The target is the bacterial ribosomal silencing factor RsfS.

Target sequence: MNIDKLAQAIEVLTDMKARDGKIIEVGPYCSYADYFVVVSATSTVHAQAMSSALRSLANGSANPEGYNTGQWILNDLGDIVVHIFLQETRSYYQFDKLWSHAPTVAIDFTPGQHQDIHKQVLSM

Starting nanobody binder, numbered sequentially: QVQLVETGGGLVQPGGSLRLSCTASGFNYDTSIVTWYRQAPGKQRELVAVILLKYNMTNYTDSVRGRFTISRDNTKNMVYLQMNSLKPEDTAVYYCNVPFGESWGQGTQVTVSS

In silico complex, binder last:
């Protein structure tokens, strides 16, 4: 688990004004990732901009799946996968309901706020 | 462009089992996510299960957890939904979908009645 990368990703998303963020512990269900980070964007351009801002943290050089539509972009950071949804698309596919049994932590996107991600993740 | 086709539906008694198949019609079936939805008459389409293929990861809506299993055979570009311990409330048309795609198939009817 790379908690520094998780904190860095959340800082980028905070700076990019992401909305409705959650950290989901998926490790019990998946051997390839420990956490999902799920956020909403206000437009397809906003979703694409957030995805582009995460590229320095990404595993590999491939374009993120879903980037061209901007409706649901998967950003593979290794142990962490960032799901960026257009707000309407997130509701349509009911993504959050799939994880109702998994431990989750809401992300505080208040500018200048220093959420203790390590402590919150450990208490999940 | 990938077209997904659902098969395997039928009539079963309560407690019975069915296996649904979701078949890709193109060899560029390389999506990371496949979902199953169902729609009963007069109701909204509801989520059933998801497989995130890149991450070998599955999850389910609460009403089917422990009874349904989604899986993939990569050699055949097929995704399955194994449905065990079927109940009358599972009666619906079942659809597979790729969330990044824009089309739904015709679905496959599952009817659970005594």
């Amino acid at each position: 688990m790379n908690i520094d990368k998780l904190a860095q990703a959340i800082e980028v998303l905070t700076d990019m004004k992401a909305r409705d963020g959650k950290i989901i512990e998926v490790g019990p269900y998946c051997s390839y990732a420990d956490y999902f980070v799920v956020v909403s964007a206000t437009s397809t351009v906003h979703a694409q901009a957030m995805s582009s801002a995460l590229r320095s943290l990404a595993n590999g050089s491939a374009n993120p799946e879903g980037y061209n539509t901007g409706q649901w972009i998967l950003n593979d950071l290794g142990d962490i996968v960032v799901h960026i949804f257009l707000q309407e698309t997130r509701s349509y596919y009911q993504f959050d309901k799939l994880w109702s049994h998994a431990p989750t932590v809401a992300i505080d996107f208040t500018p200048g706020q220093h959420q203790d991600i390590h402590k919150q993740v450990l208490s999940m | 462009q990938v077209q997904l086709v659902e098969t395997g539906g039928g009539l079963v008694q309560p407690g019975g089992s069915l296996r649904l198949s979701c078949t890709a019609s193109g060899f560029n079936y390389d999506t990371s996510i496949v979902t199953w939805y169902r729609q009963a008459p007069g109701k909204q389409r509801e989520l059933v299960a998801v497989i995130l293929l890149k991450y070998n990861m599955t999850n389910y809506t609460d009403s089917v957890r422990g009874r349904f299993t989604i899986s993939r055979d990569n050699t055949k570009n097929m995704v399955y939904l194994q449905m065990n311990s079927l109940k009358p409330e599972d009666t619906a048309v079942y659809y597979c979908n790729v969330p990044f795609g824009e089309s739904w198939g015709q679905g496959t009817q599952v009817t659970v009645s005594s």

All structures and binding effects here are computed, not measured.

What happens when the binder has arginine in place of Ser32, isoleucine in place of Met57 and leucine in place of Pro99?

Prediction: The variant is inferior by the score, so the starting design remains the baseline. Originally, Ser32 hydrogen-bonds to target Glu65, Met57 nestles against target Val26, Cys30, Phe36 and Trp99, and Pro99 meets target Trp72 and Tyr93. The variant cannot be placed reliably, leaving the cause unclear.

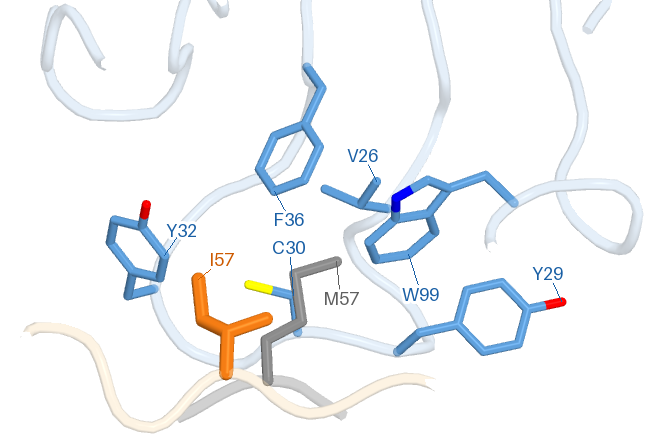
Isoleucine in place of Met57 near target Cys30, Phe36 and Trp99, with the old side chain gray, the new orange and target residues blue. The close-ups each come from a single predicted structure, whose polar contacts are dashed; a bond that most other predictions lack is treated as absent in the text.

How does the binder fare with serine in place of Thr31, tyrosine in place of Leu52 and serine in place of Phe100?

Prediction: The predicted effect is positive, and all three mutations enter the baseline. In CDR2, Tyr52 keeps leucine's contact with target Phe36 and also reaches His83. Ser31 loses threonine's hydrogen bond to target Glu65, while Ser100 supplies one, giving up phenylalanine's packing. Their contributions cannot be separated.

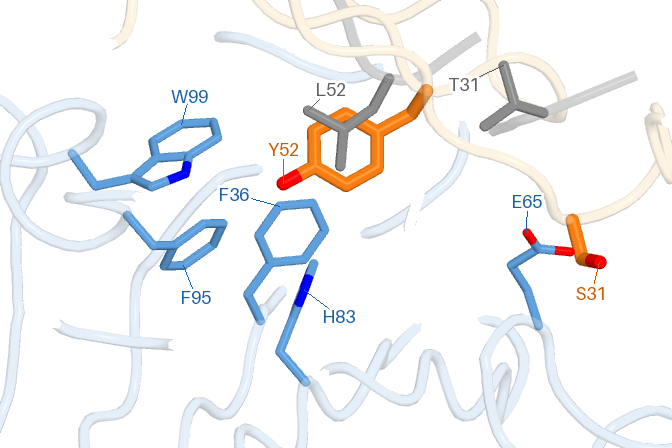
Tyrosine in place of Leu52 and serine in place of Thr31, with target Phe36, Glu65 and His83.

Does aspartate in place of the binder's Ser31 matter?

Prediction: Expected affinity is essentially unchanged, and serine stays. This CDR1 serine only grazes target Glu65, and aspartate makes no lasting contact, so little seems to be at stake.

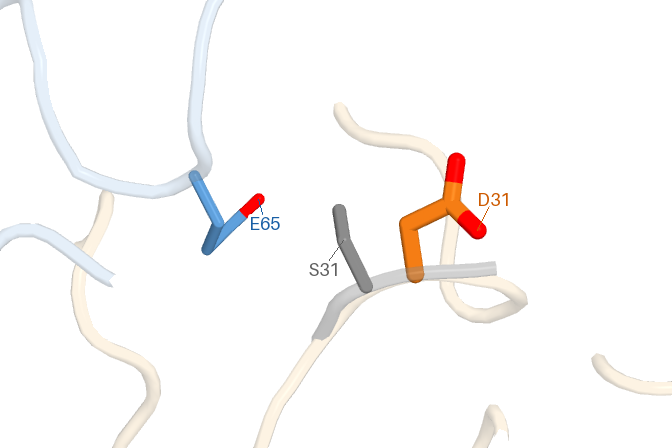
Aspartate in place of Ser31, with target Glu65.

What follows from arginine in place of Tyr52, glutamate in place of Lys54 and arginine in place of Tyr55, all in the binder's CDR2?

Prediction: This step is expected to reduce affinity and is discarded. No dependable binding arrangement emerges. The baseline's Lys54 forms a salt bridge with target Asp76, which glutamate might repel, but both tyrosines, with their contacts to target Phe36, His83 and Tyr32, disappear too.

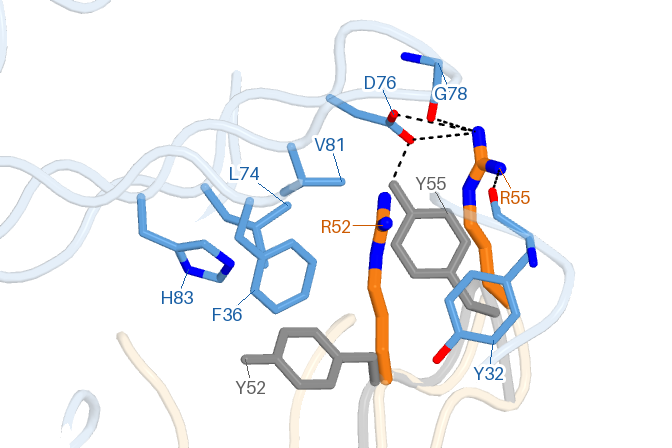
Arginine in place of Tyr52 and of Tyr55, with target Tyr32, Phe36, Asp76 and His83.

What does arginine in place of Pro99 do in the binder's CDR3?

Prediction: The variant is about level by the score, so proline stays. Arginine preserves the packing against target Glu65 and Trp72 and adds a hydrogen bond to the Glu65 backbone. Binder Tyr55 meanwhile loses its bond to target Asp76, so gains and losses may cancel.

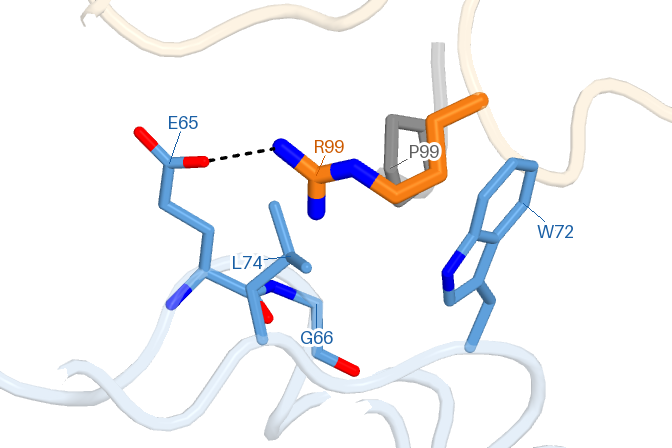
Arginine in place of Pro99, with target Glu65 and Trp72.

And aspartate in place of the binder's Tyr55?

Prediction: The mutation is expected to enhance affinity and joins the baseline. Tyrosine leans on target Tyr32 and hydrogen-bonds to Asp76. Aspartate keeps the Tyr32 contact and instead bonds to target Ser31 and the Tyr32 backbone, suggesting that a short acceptor suits this loop.

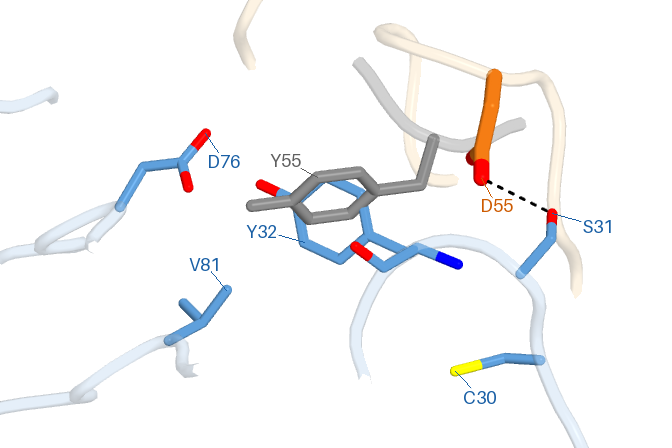
Aspartate in place of Tyr55, with target Ser31, Tyr32 and Asp76.

What is the effect of asparagine in place of the binder's Tyr52?

Prediction: The predicted effect is strongly negative, so tyrosine stays. Its ring now sits among target Tyr32, Phe36, Phe95 and Trp99. A small polar amide probably cannot fill this aromatic patch, and the variant's placement becomes uncertain.

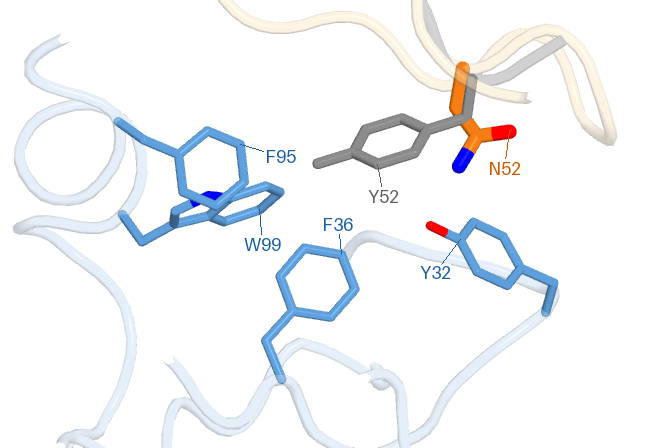
Asparagine in place of Tyr52, with target Tyr32, Phe36, Phe95 and Trp99.

How does proline in place of Glu102 affect the binder?

Prediction: The result is superior by the score and becomes the baseline. Proline retains glutamate's contact with target Thr69 and adds Gln71, while binder Ser100 gains a hydrogen bond to the backbone of target Gly66. Proline's rigid ring may hold CDR3 in a useful shape.

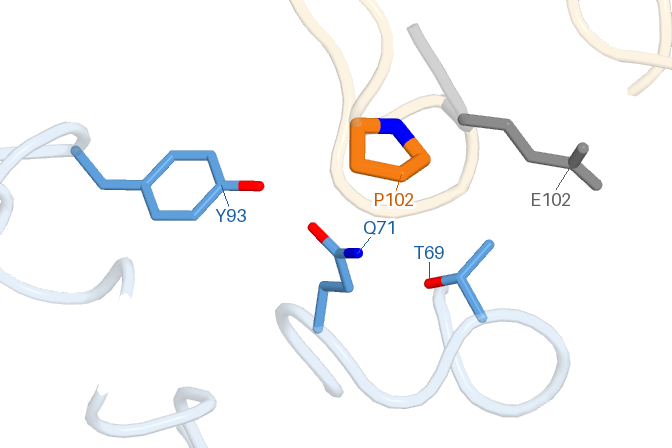
Proline in place of Glu102, with target Thr69 and Gln71.

What about isoleucine in place of the binder's Pro99?

Prediction: Affinity is expected to fall, and the mutation is set aside. Isoleucine touches target Trp72 but loses Glu65. Binder Ser100 also loses its bond to target Gly66, hinting that CDR3 sits less well in this setting.

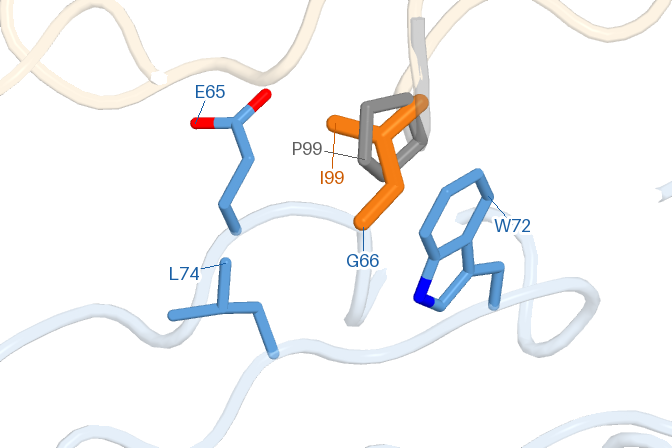
Isoleucine in place of Pro99, with target Glu65 and Trp72.

What comes of threonine in place of Ile33 in the binder's CDR1?

Prediction: By the score it is far inferior, and the baseline stands. Isoleucine covers target Trp72 and Leu74. Threonine keeps Trp72 and hydrogen-bonds to Glu65, but loses Leu74, while binder Ser32 lets go of Glu65. The new bonds apparently fail to repay those losses.

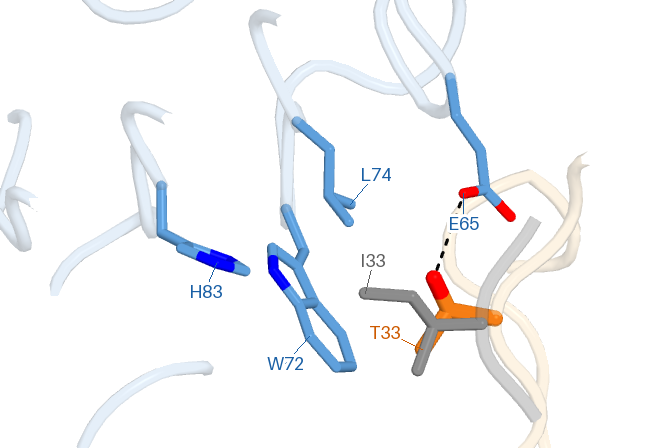
Threonine in place of Ile33, with target Glu65, Trp72 and Leu74.

How does leucine in place of the binder's Pro102 compare?

Prediction: The predicted effect is negative, so proline remains. Leucine keeps target Gln71 but trades Thr69 for Tyr93, and binder Ser100 loses its bond to target Gly66. This fits the idea that proline contributes loop shape.

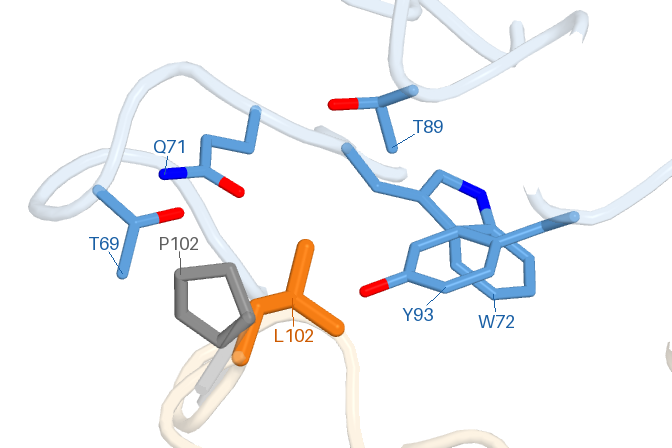
Leucine in place of Pro102, with target Thr69, Gln71 and Tyr93.

What changes with serine in place of Asn59 in the binder's CDR2?

Prediction: This step is expected to reduce affinity sharply and is dropped. Both residues hydrogen-bond to the backbone of target Leu98, but the shorter serine rests against Trp99 instead of Leu98. Binder Tyr52 and CDR3 also shift contacts, though these changes do not fully explain so large a loss.

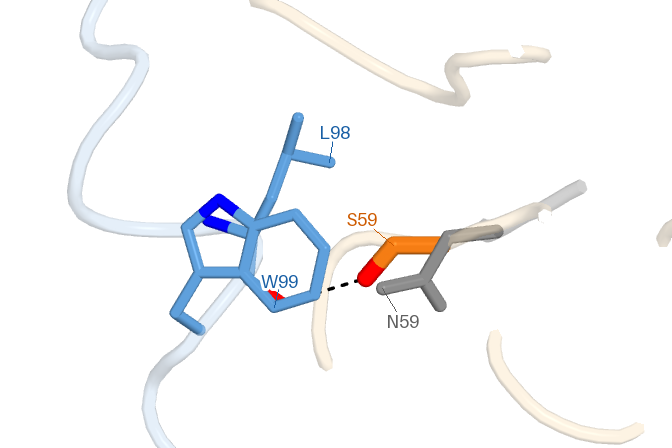
Serine in place of Asn59, with target Leu98 and Trp99.

What if the binder has threonine in place of Ile33, serine in place of Leu53 and isoleucine in place of Pro99?

Prediction: The predicted effect is positive, making this the baseline. Thr33 hydrogen-bonds to target Glu65 and this time retains Leu74. Ser53 also bonds to Glu65, where leucine made no lasting contact, and Ile99 extends proline's packing on Glu65 and Trp72 to Leu74. The framework's Leu47 gains a backbone bond with target Tyr93. Two of these mutations are unfavorable alone and Ser53 is untested alone, so the credit belongs to the combination.

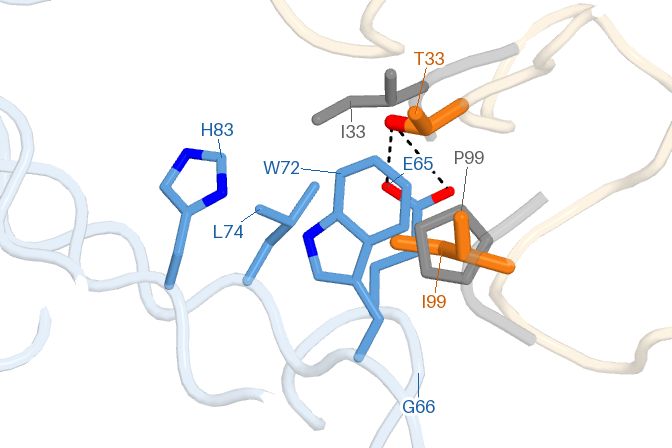
Isoleucine in place of Pro99 and threonine in place of Ile33, with target Glu65, Trp72 and Leu74.

Where do histidine in place of Ser32, leucine in place of Tyr52 and aspartate in place of Gly101 leave the binder?

Prediction: The variant is inferior by the score and is not kept. Positions 32 and 101 have little target contact before or after. Leucine holds target Phe36 but loses tyrosine's reach to Leu74 and His83, a plausible but unisolated cause.

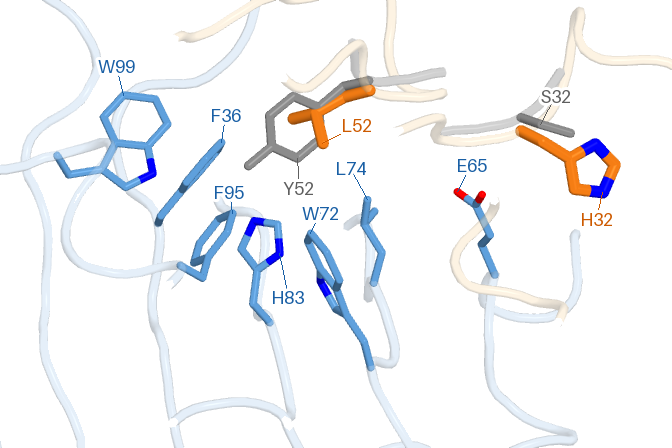
Leucine in place of Tyr52 and histidine in place of Ser32, with target Phe36, Glu65, Leu74 and His83.

Does arginine in place of the binder's Lys54 make a difference?

Prediction: The predicted effect is neutral, and lysine stays. Both long, positive side chains form a salt bridge with target Asp76 and hydrogen-bond to the backbone of Tyr32 and Gly78, which probably makes them interchangeable.

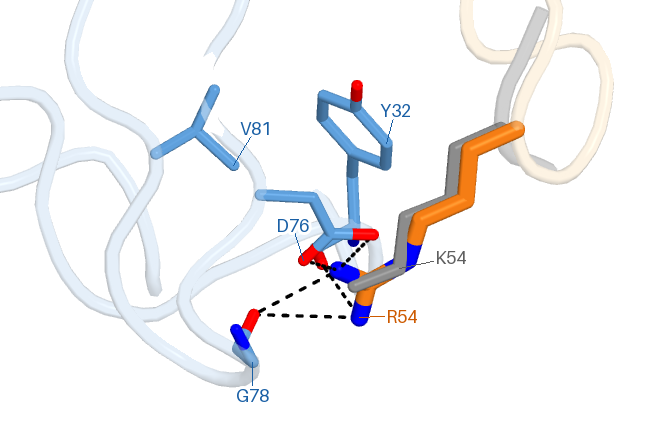
Arginine in place of Lys54, with target Tyr32, Asp76 and Gly78.

How does the binder respond to tyrosine in place of Ser31, lysine in place of Tyr52 and histidine in place of Lys54?

Prediction: Expected affinity drops steeply, and the baseline holds. No trustworthy complex emerges. Ser31 contributes little contact, so likelier causes are losing the ring beside target Phe36 and the full positive charge beside target Asp76.

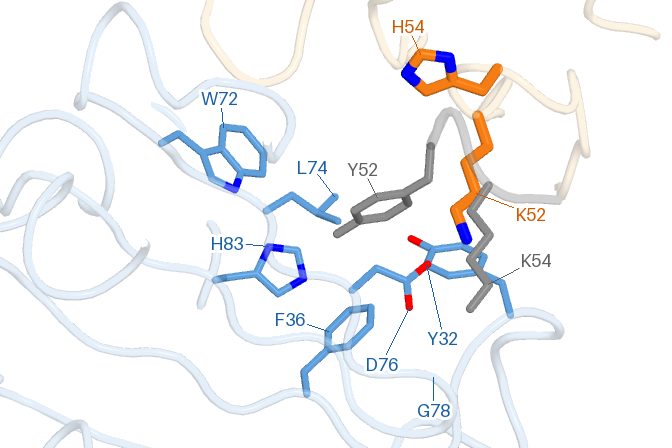
Lysine in place of Tyr52 and histidine in place of Lys54, with target Phe36, Asp76 and His83.

What results from giving the binder leucine in place of Lys54, tyrosine in place of Met57 and tryptophan in place of Ile99?

Prediction: The predicted effect is strongly negative, and none is retained. Leu54 still touches target Tyr32 and Asp76 but cannot form lysine's polar bonds. Tyr57 gains target Tyr29 while losing Tyr32 and Phe36. The bulky tryptophan leaves target Glu65, Trp72 and Leu74, merely brushing Thr69 and Gln71. Any of these losses could contribute.

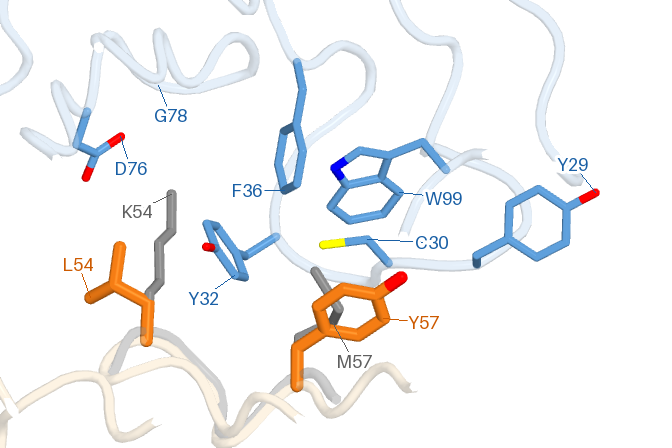
Tyrosine in place of Met57 and leucine in place of Lys54, with target Tyr29, Tyr32, Phe36 and Asp76.

The best design carries the mutations Ser31, Thr33, Tyr52, Ser53, Asp55, Ile99, Ser100 and Pro102. By the score it is far superior to the start, with moderate confidence in its modelled interface.

Its sequence: QVQLVETGGGLVQPGGSLRLSCTASGFNYDSSTVTWYRQAPGKQRELVAVIYSKDNMTNYTDSVRGRFTISRDNTKNMVYLQMNSLKPEDTAVYYCNVISGPSWGQGTQVTVSS

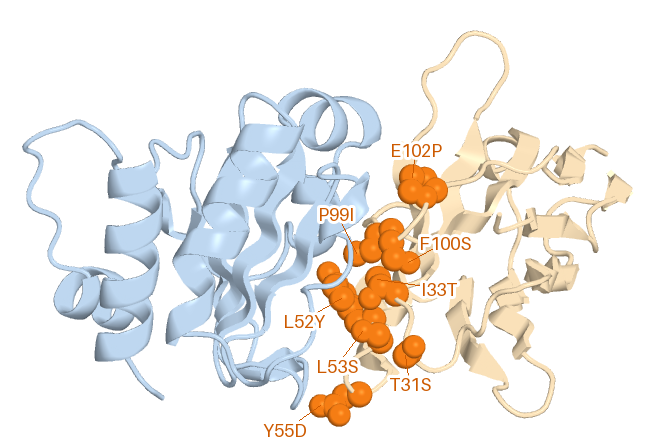
The whole final complex, with the target pale blue, the binder pale orange and side chains that differ from the start as orange spheres.

For RsfS, the predictions favor a binder whose CDR2 offers an aromatic ring at 52 for target Phe36, Leu74 and His83, and lysine or arginine at 54 for target Asp76. Methionine at 57 covers target Cys30, Tyr32, Phe36 and Trp99, and asparagine at 59 meets target Leu98. Aspartate at 55 is favored when introduced, although it is not among the best design's contacts.

Target Glu65 suits small hydroxyl side chains at binder positions 33 and 53, provided they come together with isoleucine at 99, which covers target Trp72 and Leu74. Proline suits binder position 102, and the framework rests against target Tyr92 and Tyr93. The predictions argue against asparagine at 52, serine at 59, leucine at 102, and introducing Thr33 or Ile99 alone. Removing the positive charge at 54 also looks unfavorable, though it is only tested alongside other mutations.